# Mutating a minibinder against a lactoylglutathione lyase family enzyme

The binder covered one helix of the target and its neighboring loops and strands, a surface with a hydrophobic, alanine-rich center and charged edges. The target was a catechol 2,3-dioxygenase-like lactoylglutathione lyase family enzyme from Pseudomonadota.

Target sequence: MTLQIDHISLSVANLNNAEKFYDAIMPILGAEKVGQSADALRYGVRNRSSSHNHSYLTIFEVQNSTNSTANHWCFRVDEREKVDAFYAQGIANRGRDAGKPGLRAEYHEGYYAAFLIDPSGNKIEAVCHSL

Starting binder, 82 residues: DERTRRFVRFLRSLSKTIKQIDDPDDDEVAEVFTDAVLNFYKKDRKNPEIKKAILETISTLKKKFGKNKYYIEFLAKIKKLQ

The two are predicted to dock like this:
């Protein structure tokens, strides 16, 4: 049995800025927009097959949200080009640089990752483990 | 195949974003997009459907950033790979 994260929720100060950012990056990470309300955005994986892994991300608009870059969420992708696309789309869509795409040999050989700060200060990573 | 279709969609998405950028002197955006497209070209230029999408994305980069130093450097790198 393997550890699985069922869902994550994040707080943002402005849902419209978050929508621009997350709509641009989440498809690259393998998630589609699955819901939206006045104060929330939801991204998940549509059923293409009988999969037991249905992880979801919910973005909540919270007045006076405070976020720290001491913590971050990391999403795994299966191609280095997806890490590159994640970073480029985030930068162009209200994200900020927190680590350009590249190898992080100090973690392990083949660790290829990029880091972004979302419009509300949440740190997001995409990683590809090349072999 | 499915990888090819997915990567063509990613390149179309990059092109759409490039077309929406207002400032052709935005060095940060020019650098990150040319770097991303270069990596697609290095890895996938032998796949004809992906290569066609890459070349269309390069045409979009030229229209937006054709005088930007990052595009000029990118073009030189592409020529070395040909």
């Amino acid at each position: 049995m393997t550890l699985q994260i069922d869902h994550i929720s994040l707080s943002v100060a402005n849902l419209n800025n978050a929508e621009k950012f997350y709509d641009a990056i989440m498809p690259i990470l393998g998630a589609e927009k699955v819901g939206q309300s006045a104060d929330a955005l939801r991204y998940g994986v549509r059923n293409r097959s009988s999969s037991h892994n249905h992880s979801y991300l919910t973005i909540f608009e919270v007045q006076n949200s405070t976020n720290s870059t001491a913590n971050h969420w990391c999403f795994r992708v299966d191609e280095r080009e997806k890490v590159d696309a994640f970073y480029a789309q985030g930068i162009a869509n209200r994200g900020r640089d927190a680590g350009k795409p590249g190898l992080r040999a100090e973690y392990h050989e083949g660790y290829y990752a990029a880091f972004l700060i979302d419009p509300s200060g949440n740190k997001i990573e995409a990683v590809c483990h090349s072999l | 195949d499915e990888r090819t279709r997915r990567f063509v969609r990613f390149l179309r998405s990059l092109s759409k974003t490039i077309k929406q950028i207002d400032d052709p002197d935005d060095d940060e955006v020019a650098e990150v997009f040319t770097d991303a497209v270069l990596n697609f070209y290095k890895k996938d230029r032998k796949n004809p459907e992906i290569k066609k999408a890459i070349l269309e994305t390069i045409s979009t980069l030229k229209k937006k950033f054709g005088k930007n130093k990052y595009y000029i450097e990118f073009l030189a790198k592409i020529k070395k790979l040909q």

Two binder helices formed the interface, with contact positions 3 to 17 on helix 1 and 28 to 44 on helix 2. Each variant was compared with its parent, the best design up to that point. All structures and effects on binding were computed, and none was tested by experiment.

## T17S

Binder Thr17, which hydrogen-bonded to target Gln89, became serine. The variant scored below the parent and was set aside. It had no reliable pose to explain the result, but serine retains the hydroxyl, so threonine's methyl group may have helped position it.

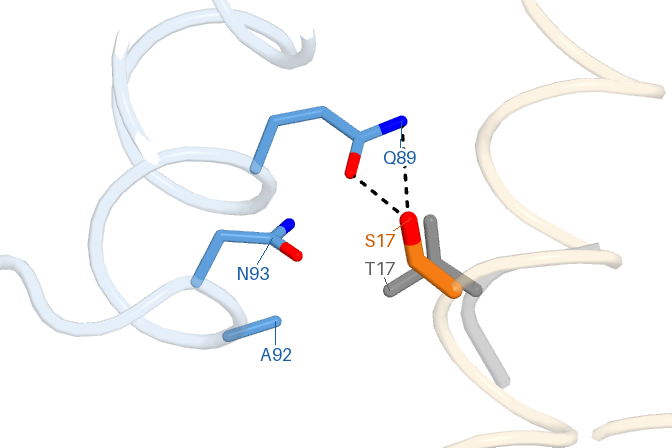
T17S near target Gln89, Ala92 and Asn93, with the old side chain gray, the new one orange and target residues blue. Each close-up shows one of several predicted models, with close polar atoms joined by dashes; the text goes by what most predictions agree on, which may be fewer bonds.

## V32R

Arginine replaced binder Val32, which rested against target Tyr87, Ala88 and Ile91. The mutation was predicted to be severely damaging, and the binder could not be placed with confidence. A long, charged side chain was probably hard to accommodate on this hydrophobic patch.

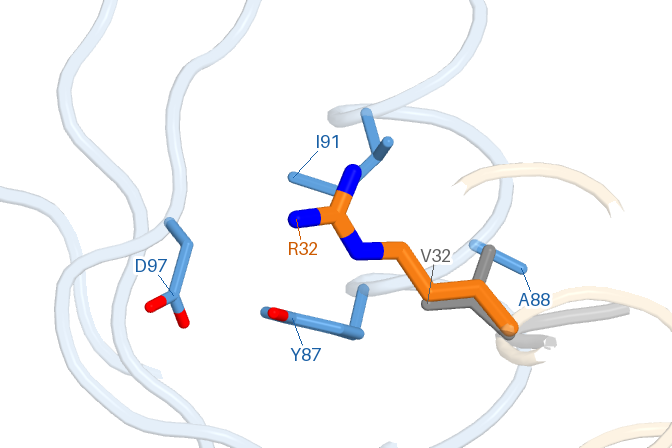
V32R laid onto the parent's pose, beside target Tyr87, Ala88, Ile91 and Asp97.

## E31W and N39R

Two polar positions on helix 2 changed: Glu31 had formed a salt bridge with target Lys100, and Asn39 a hydrogen bond with target Asp84. The calculation strongly disfavored the pair. No trustworthy pose emerged, and although disruption of those polar links was plausible, neither mutation could be blamed individually.

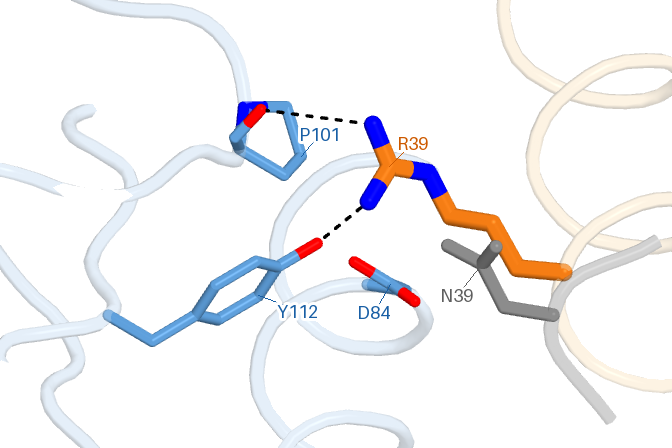
N39R with target Asp84, Pro101 and Tyr112.

## V32A

Binder Val32, against target Tyr87, Ala88 and Ile91, was shortened to alanine. This variant came out far ahead in the prediction and became the parent.

Ala32 still touched Tyr87 and Ala88. Binder Val29 now reached target Ala92, while binder Glu28 approached the like-charged target Asp97. A smaller side chain probably let the helices sit closer, and alanine's greater helix propensity may also have helped.

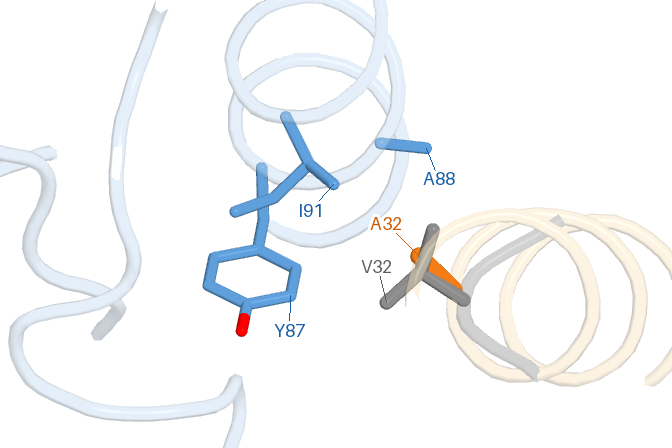
V32A facing target Tyr87, Ala88 and Ile91.

## E28F and E31W

Aromatic residues replaced binder Glu28, which lay against target Ile91 near Asp97, and binder Glu31, the partner of target Lys100. The result scored below the parent.

Phe28 contacted target Asp97 and Lys100, and Trp31 contacted Tyr87, Lys100 and Pro101. However, the salt bridge disappeared, binder Val29 left target Ala92, and binder Asp35 neared target Asp84. The added packing apparently did not repay these costs.

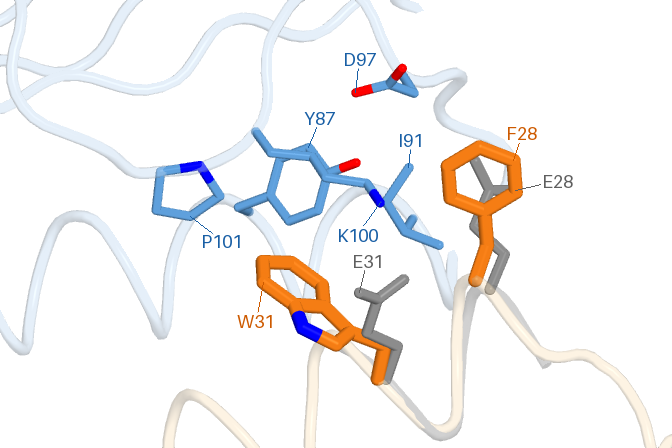
E28F and E31W among target Tyr87, Ile91, Asp97, Lys100 and Pro101.

## F33Y

Binder Phe33, lying over target Ala88 and Ala92, gained a hydroxyl. The variant fell far behind in the prediction.

Tyr33 kept those contacts and hydrogen-bonded to target Gln89, but binder Ser13 lost its hydrogen bonds to that residue. The hydroxyl may have competed for Gln89, so that a new bond came at the expense of a better arrangement.

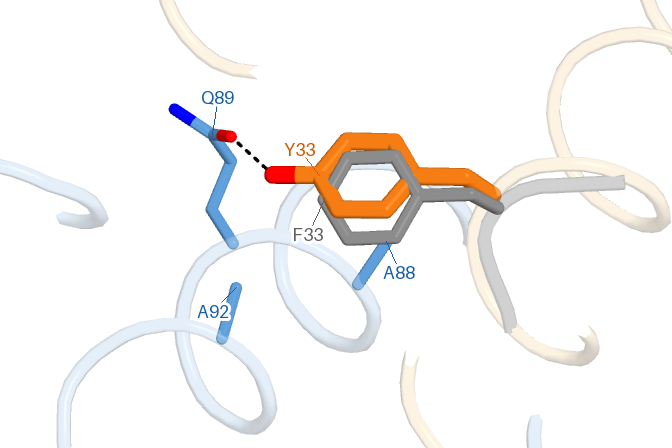
F33Y beside target Ala88, Gln89 and Ala92.

## R6S and F7L

On helix 1, serine replaced Arg6, which sat near the positive target Lys82, and leucine replaced Phe7, which leaned on target Glu79 and Glu81. The pair was strongly favored by the calculation and carried forward.

Ser6 hydrogen-bonded to Lys82, while Leu7 only grazed the glutamates. Binder Arg3 gained a salt bridge to Glu81. Relief of repulsion and better access for Arg3 were both plausible causes, although the mutations were not tested separately.

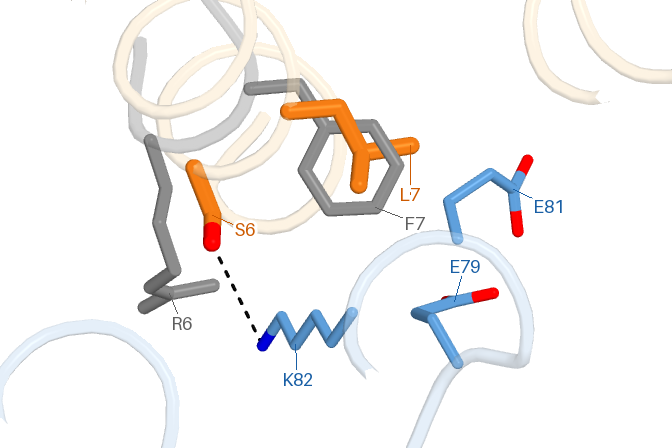
R6S and F7L with target Glu79, Glu81 and Lys82.

## T17H and V29I

Binder Thr17, hydrogen-bonded to target Gln89, and binder Val29, touching target Ala92, were both enlarged. Together the mutations scored far below the parent.

His17 still bonded to Gln89, and Ile29 added contact with target Ile91, so the local contacts did not explain the drop. Farther away, binder Arg3 lost its bridge to target Glu81, perhaps because the extra bulk altered how the binder sat.

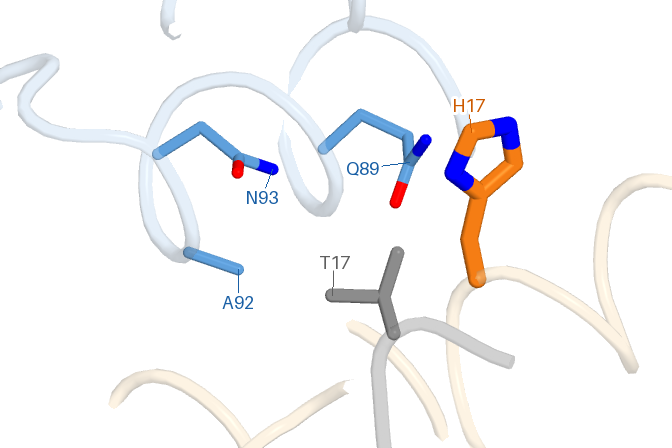
T17H near target Gln89, Ala92 and Asn93.

## R3G and L14R

Glycine replaced binder Arg3, which bridged to target Glu79 and Glu81, and arginine replaced binder Leu14, which contacted target Ala85 and Gln89. The combination was predicted to be highly damaging, and its pose was uncertain. Lost salt bridges, a more flexible helix or a buried charge could each have contributed.

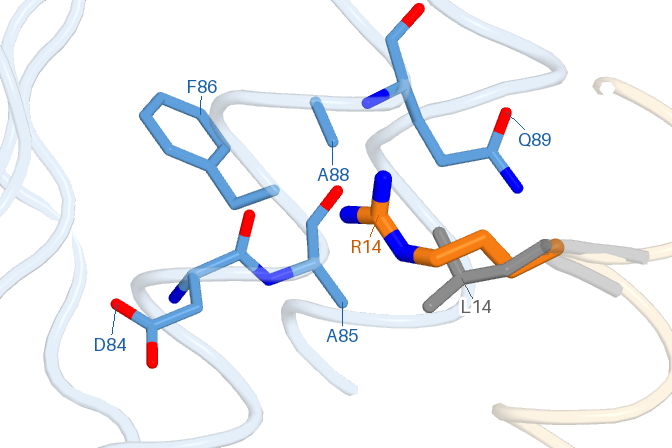
L14R laid onto the parent's pose, with target Asp84, Ala85, Phe86, Ala88 and Gln89.

## F10W and L14S

Binder Phe10, against target Pro27, Ile28 and Lys82, grew to tryptophan, while binder Leu14, against target Ala85 and Gln89, shrank to serine. The variant scored about level with the parent, which was kept.

Trp10 touched Ile28 and Ala85, and Ser14 scarcely reached Gln89. Added bulk at one position may have offset its loss a helical turn away.

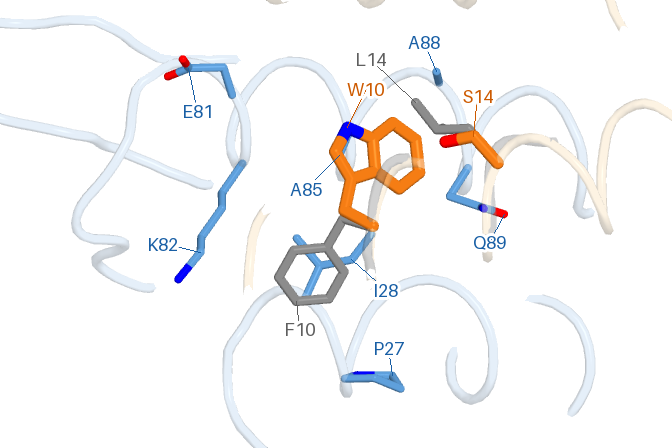
F10W and L14S with target Pro27, Ile28, Lys82, Ala85 and Gln89.

## E28N and D44R

Binder Glu28, on target Ile91, became asparagine, and binder Asp44, near the like-charged target Glu81, became arginine. The pair was predicted to be tolerated, without a gain, and was not retained.

Asn28 made little contact. Arg44 bridged to target Glu79 and Glu81, but binder Arg3 lost its bridge to Glu81, suggesting that the arginines competed for one acidic patch.

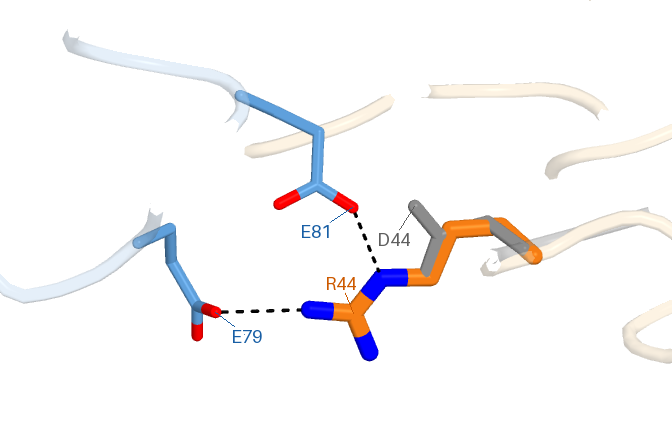
D44R beside target Glu79 and Glu81.

## R3D

This mutation reversed the charge of binder Arg3, the salt-bridge partner of target Glu79 and Glu81. It came out behind in the prediction. Asp3 sat near Glu79, probably turning attraction into repulsion.

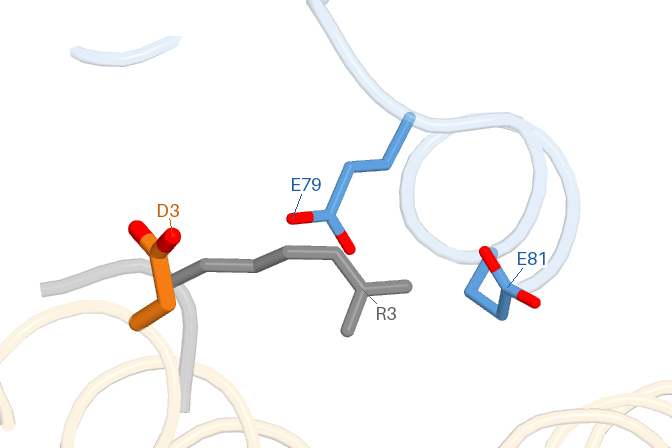
R3D near target Glu79 and Glu81.

## E31D and A32L

Binder Glu31, paired with target Lys100, was shortened, and binder Ala32, on target Tyr87 and Ala88, was enlarged. The calculation heavily disfavored this variant.

Asp31 had no stable target contact, Leu32 additionally reached target Ile91, and the binder shifted, breaking the bridge from its Arg3 to target Glu81. Aspartate may have been too short to reach Lys100, and leucine too large for the original fit.

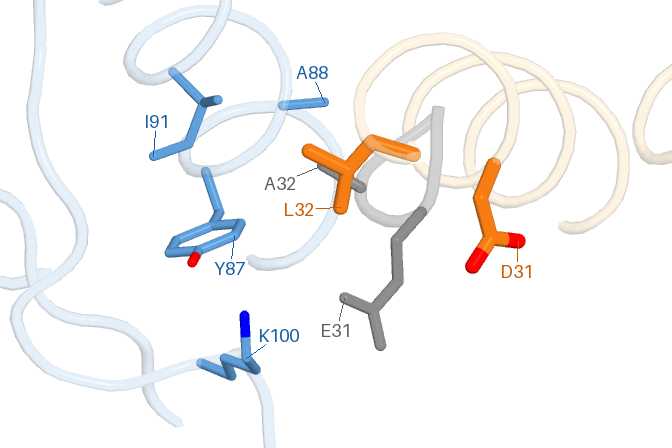
E31D and A32L with target Tyr87, Ala88, Ile91 and Lys100.

## F10V and F33I

Smaller, branched residues replaced binder Phe10, on target Pro27, Ile28 and Lys82, and binder Phe33, on target Ala88 and Ala92. This was predicted to be advantageous, and the variant became the parent.

Val10 and Ile33 touched the target only lightly. Binder Leu7, however, now packed against target Glu79 and Lys82, and binder Val29 against target Ile91. Removing the rings may have let their neighbors settle closer, though neither mutation's share was isolated.

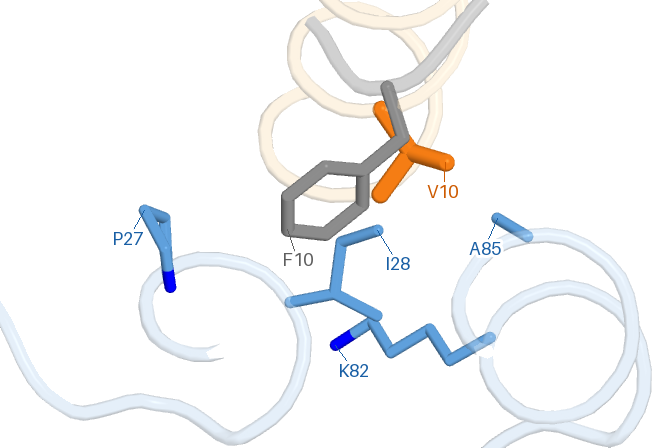
F10V near target Pro27, Ile28, Lys82 and Ala85.

## K43N

Asparagine replaced binder Lys43, which formed salt bridges with target Glu79 and Glu81. The prediction was essentially unchanged, and lysine stayed. Asn43 only brushed Glu81, suggesting that the bridges added little, perhaps because binder Arg3 already engaged the same glutamates.

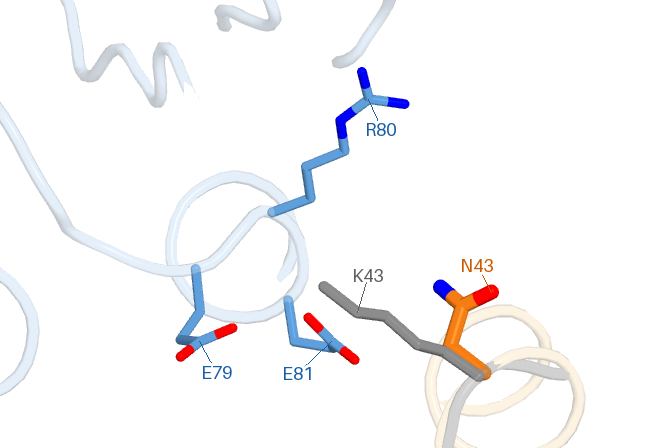
K43N with target Glu79, Arg80 and Glu81.

## D44F

Binder Asp44, close to the negative target Glu81, became phenylalanine. The variant came out roughly even in the prediction and was not adopted. Phe44 lay against Glu81, but binder Arg3 and Leu7 lost their contacts with it, possibly canceling any relief of repulsion.

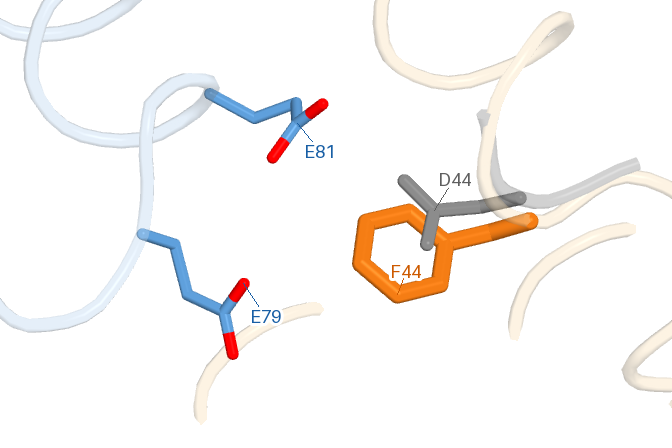
D44F beside target Glu79 and Glu81.

## A32L

Binder Ala32, which in this parent touched target Tyr87, Ala88 and Ile91, became leucine with no accompanying mutation. The variant scored below the parent.

Leu32 touched the same residues, but binder Val29 lost target Ile91, and binder Arg3 and Leu7 lost contacts with target Glu81. The larger side chain probably acted as a spacer, consistent with alanine also ranking above valine and arginine here.

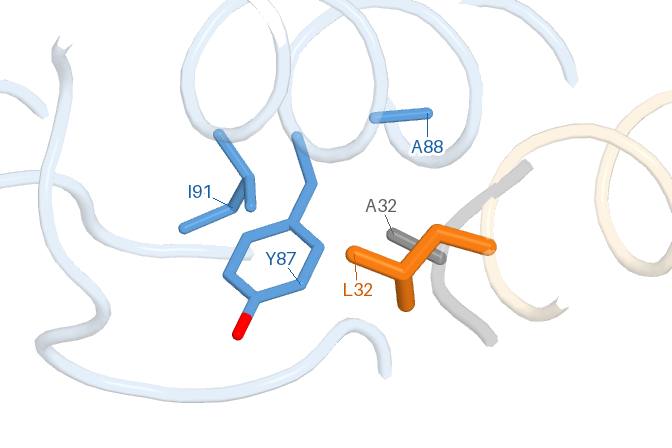
A32L facing target Tyr87, Ala88 and Ile91.

## The final design

The best design carried V32A, R6S, F7L, F10V and F33I. It scored far above the start, and its interface was predicted with confidence.

Final sequence: DERTRSLVRVLRSLSKTIKQIDDPDDDEVAEAITDAVLNFYKKDRKNPEIKKAILETISTLKKKFGKNKYYIEFLAKIKKLQ

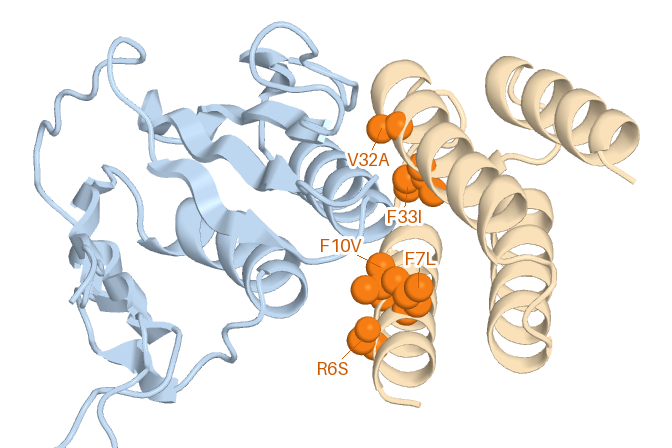
The final complex, with the target pale blue, the binder pale orange and side chains that differ from the start as orange spheres.

## What the predictions favored

At the center, the predictions favored compact hydrophobic side chains, most clearly binder Ala32 against target Tyr87, Ala88 and Ile91. Binder Val29 and Leu14 supplied further packing, and valine at 10 with isoleucine at 33 was preferred to two phenylalanines.

Polar contacts surrounded this core. Binder Ser13 and Thr17 bonded to target Gln89, binder Glu31 paired with target Lys100, and binder Asn39 bonded to target Asp84, although of these only Thr17 was mutated alone. At the charged end, the calculation favored binder Arg3 facing target Glu79 and Glu81, and binder Ser6 together with Leu7 near target Lys82. Binder positions 43 and 44 tolerated the changes tried.

The predictions argued against bulk or charge at binder position 32, a negative charge at 3 and tyrosine at 33. A new contact generally brought no predicted gain when it displaced an existing one.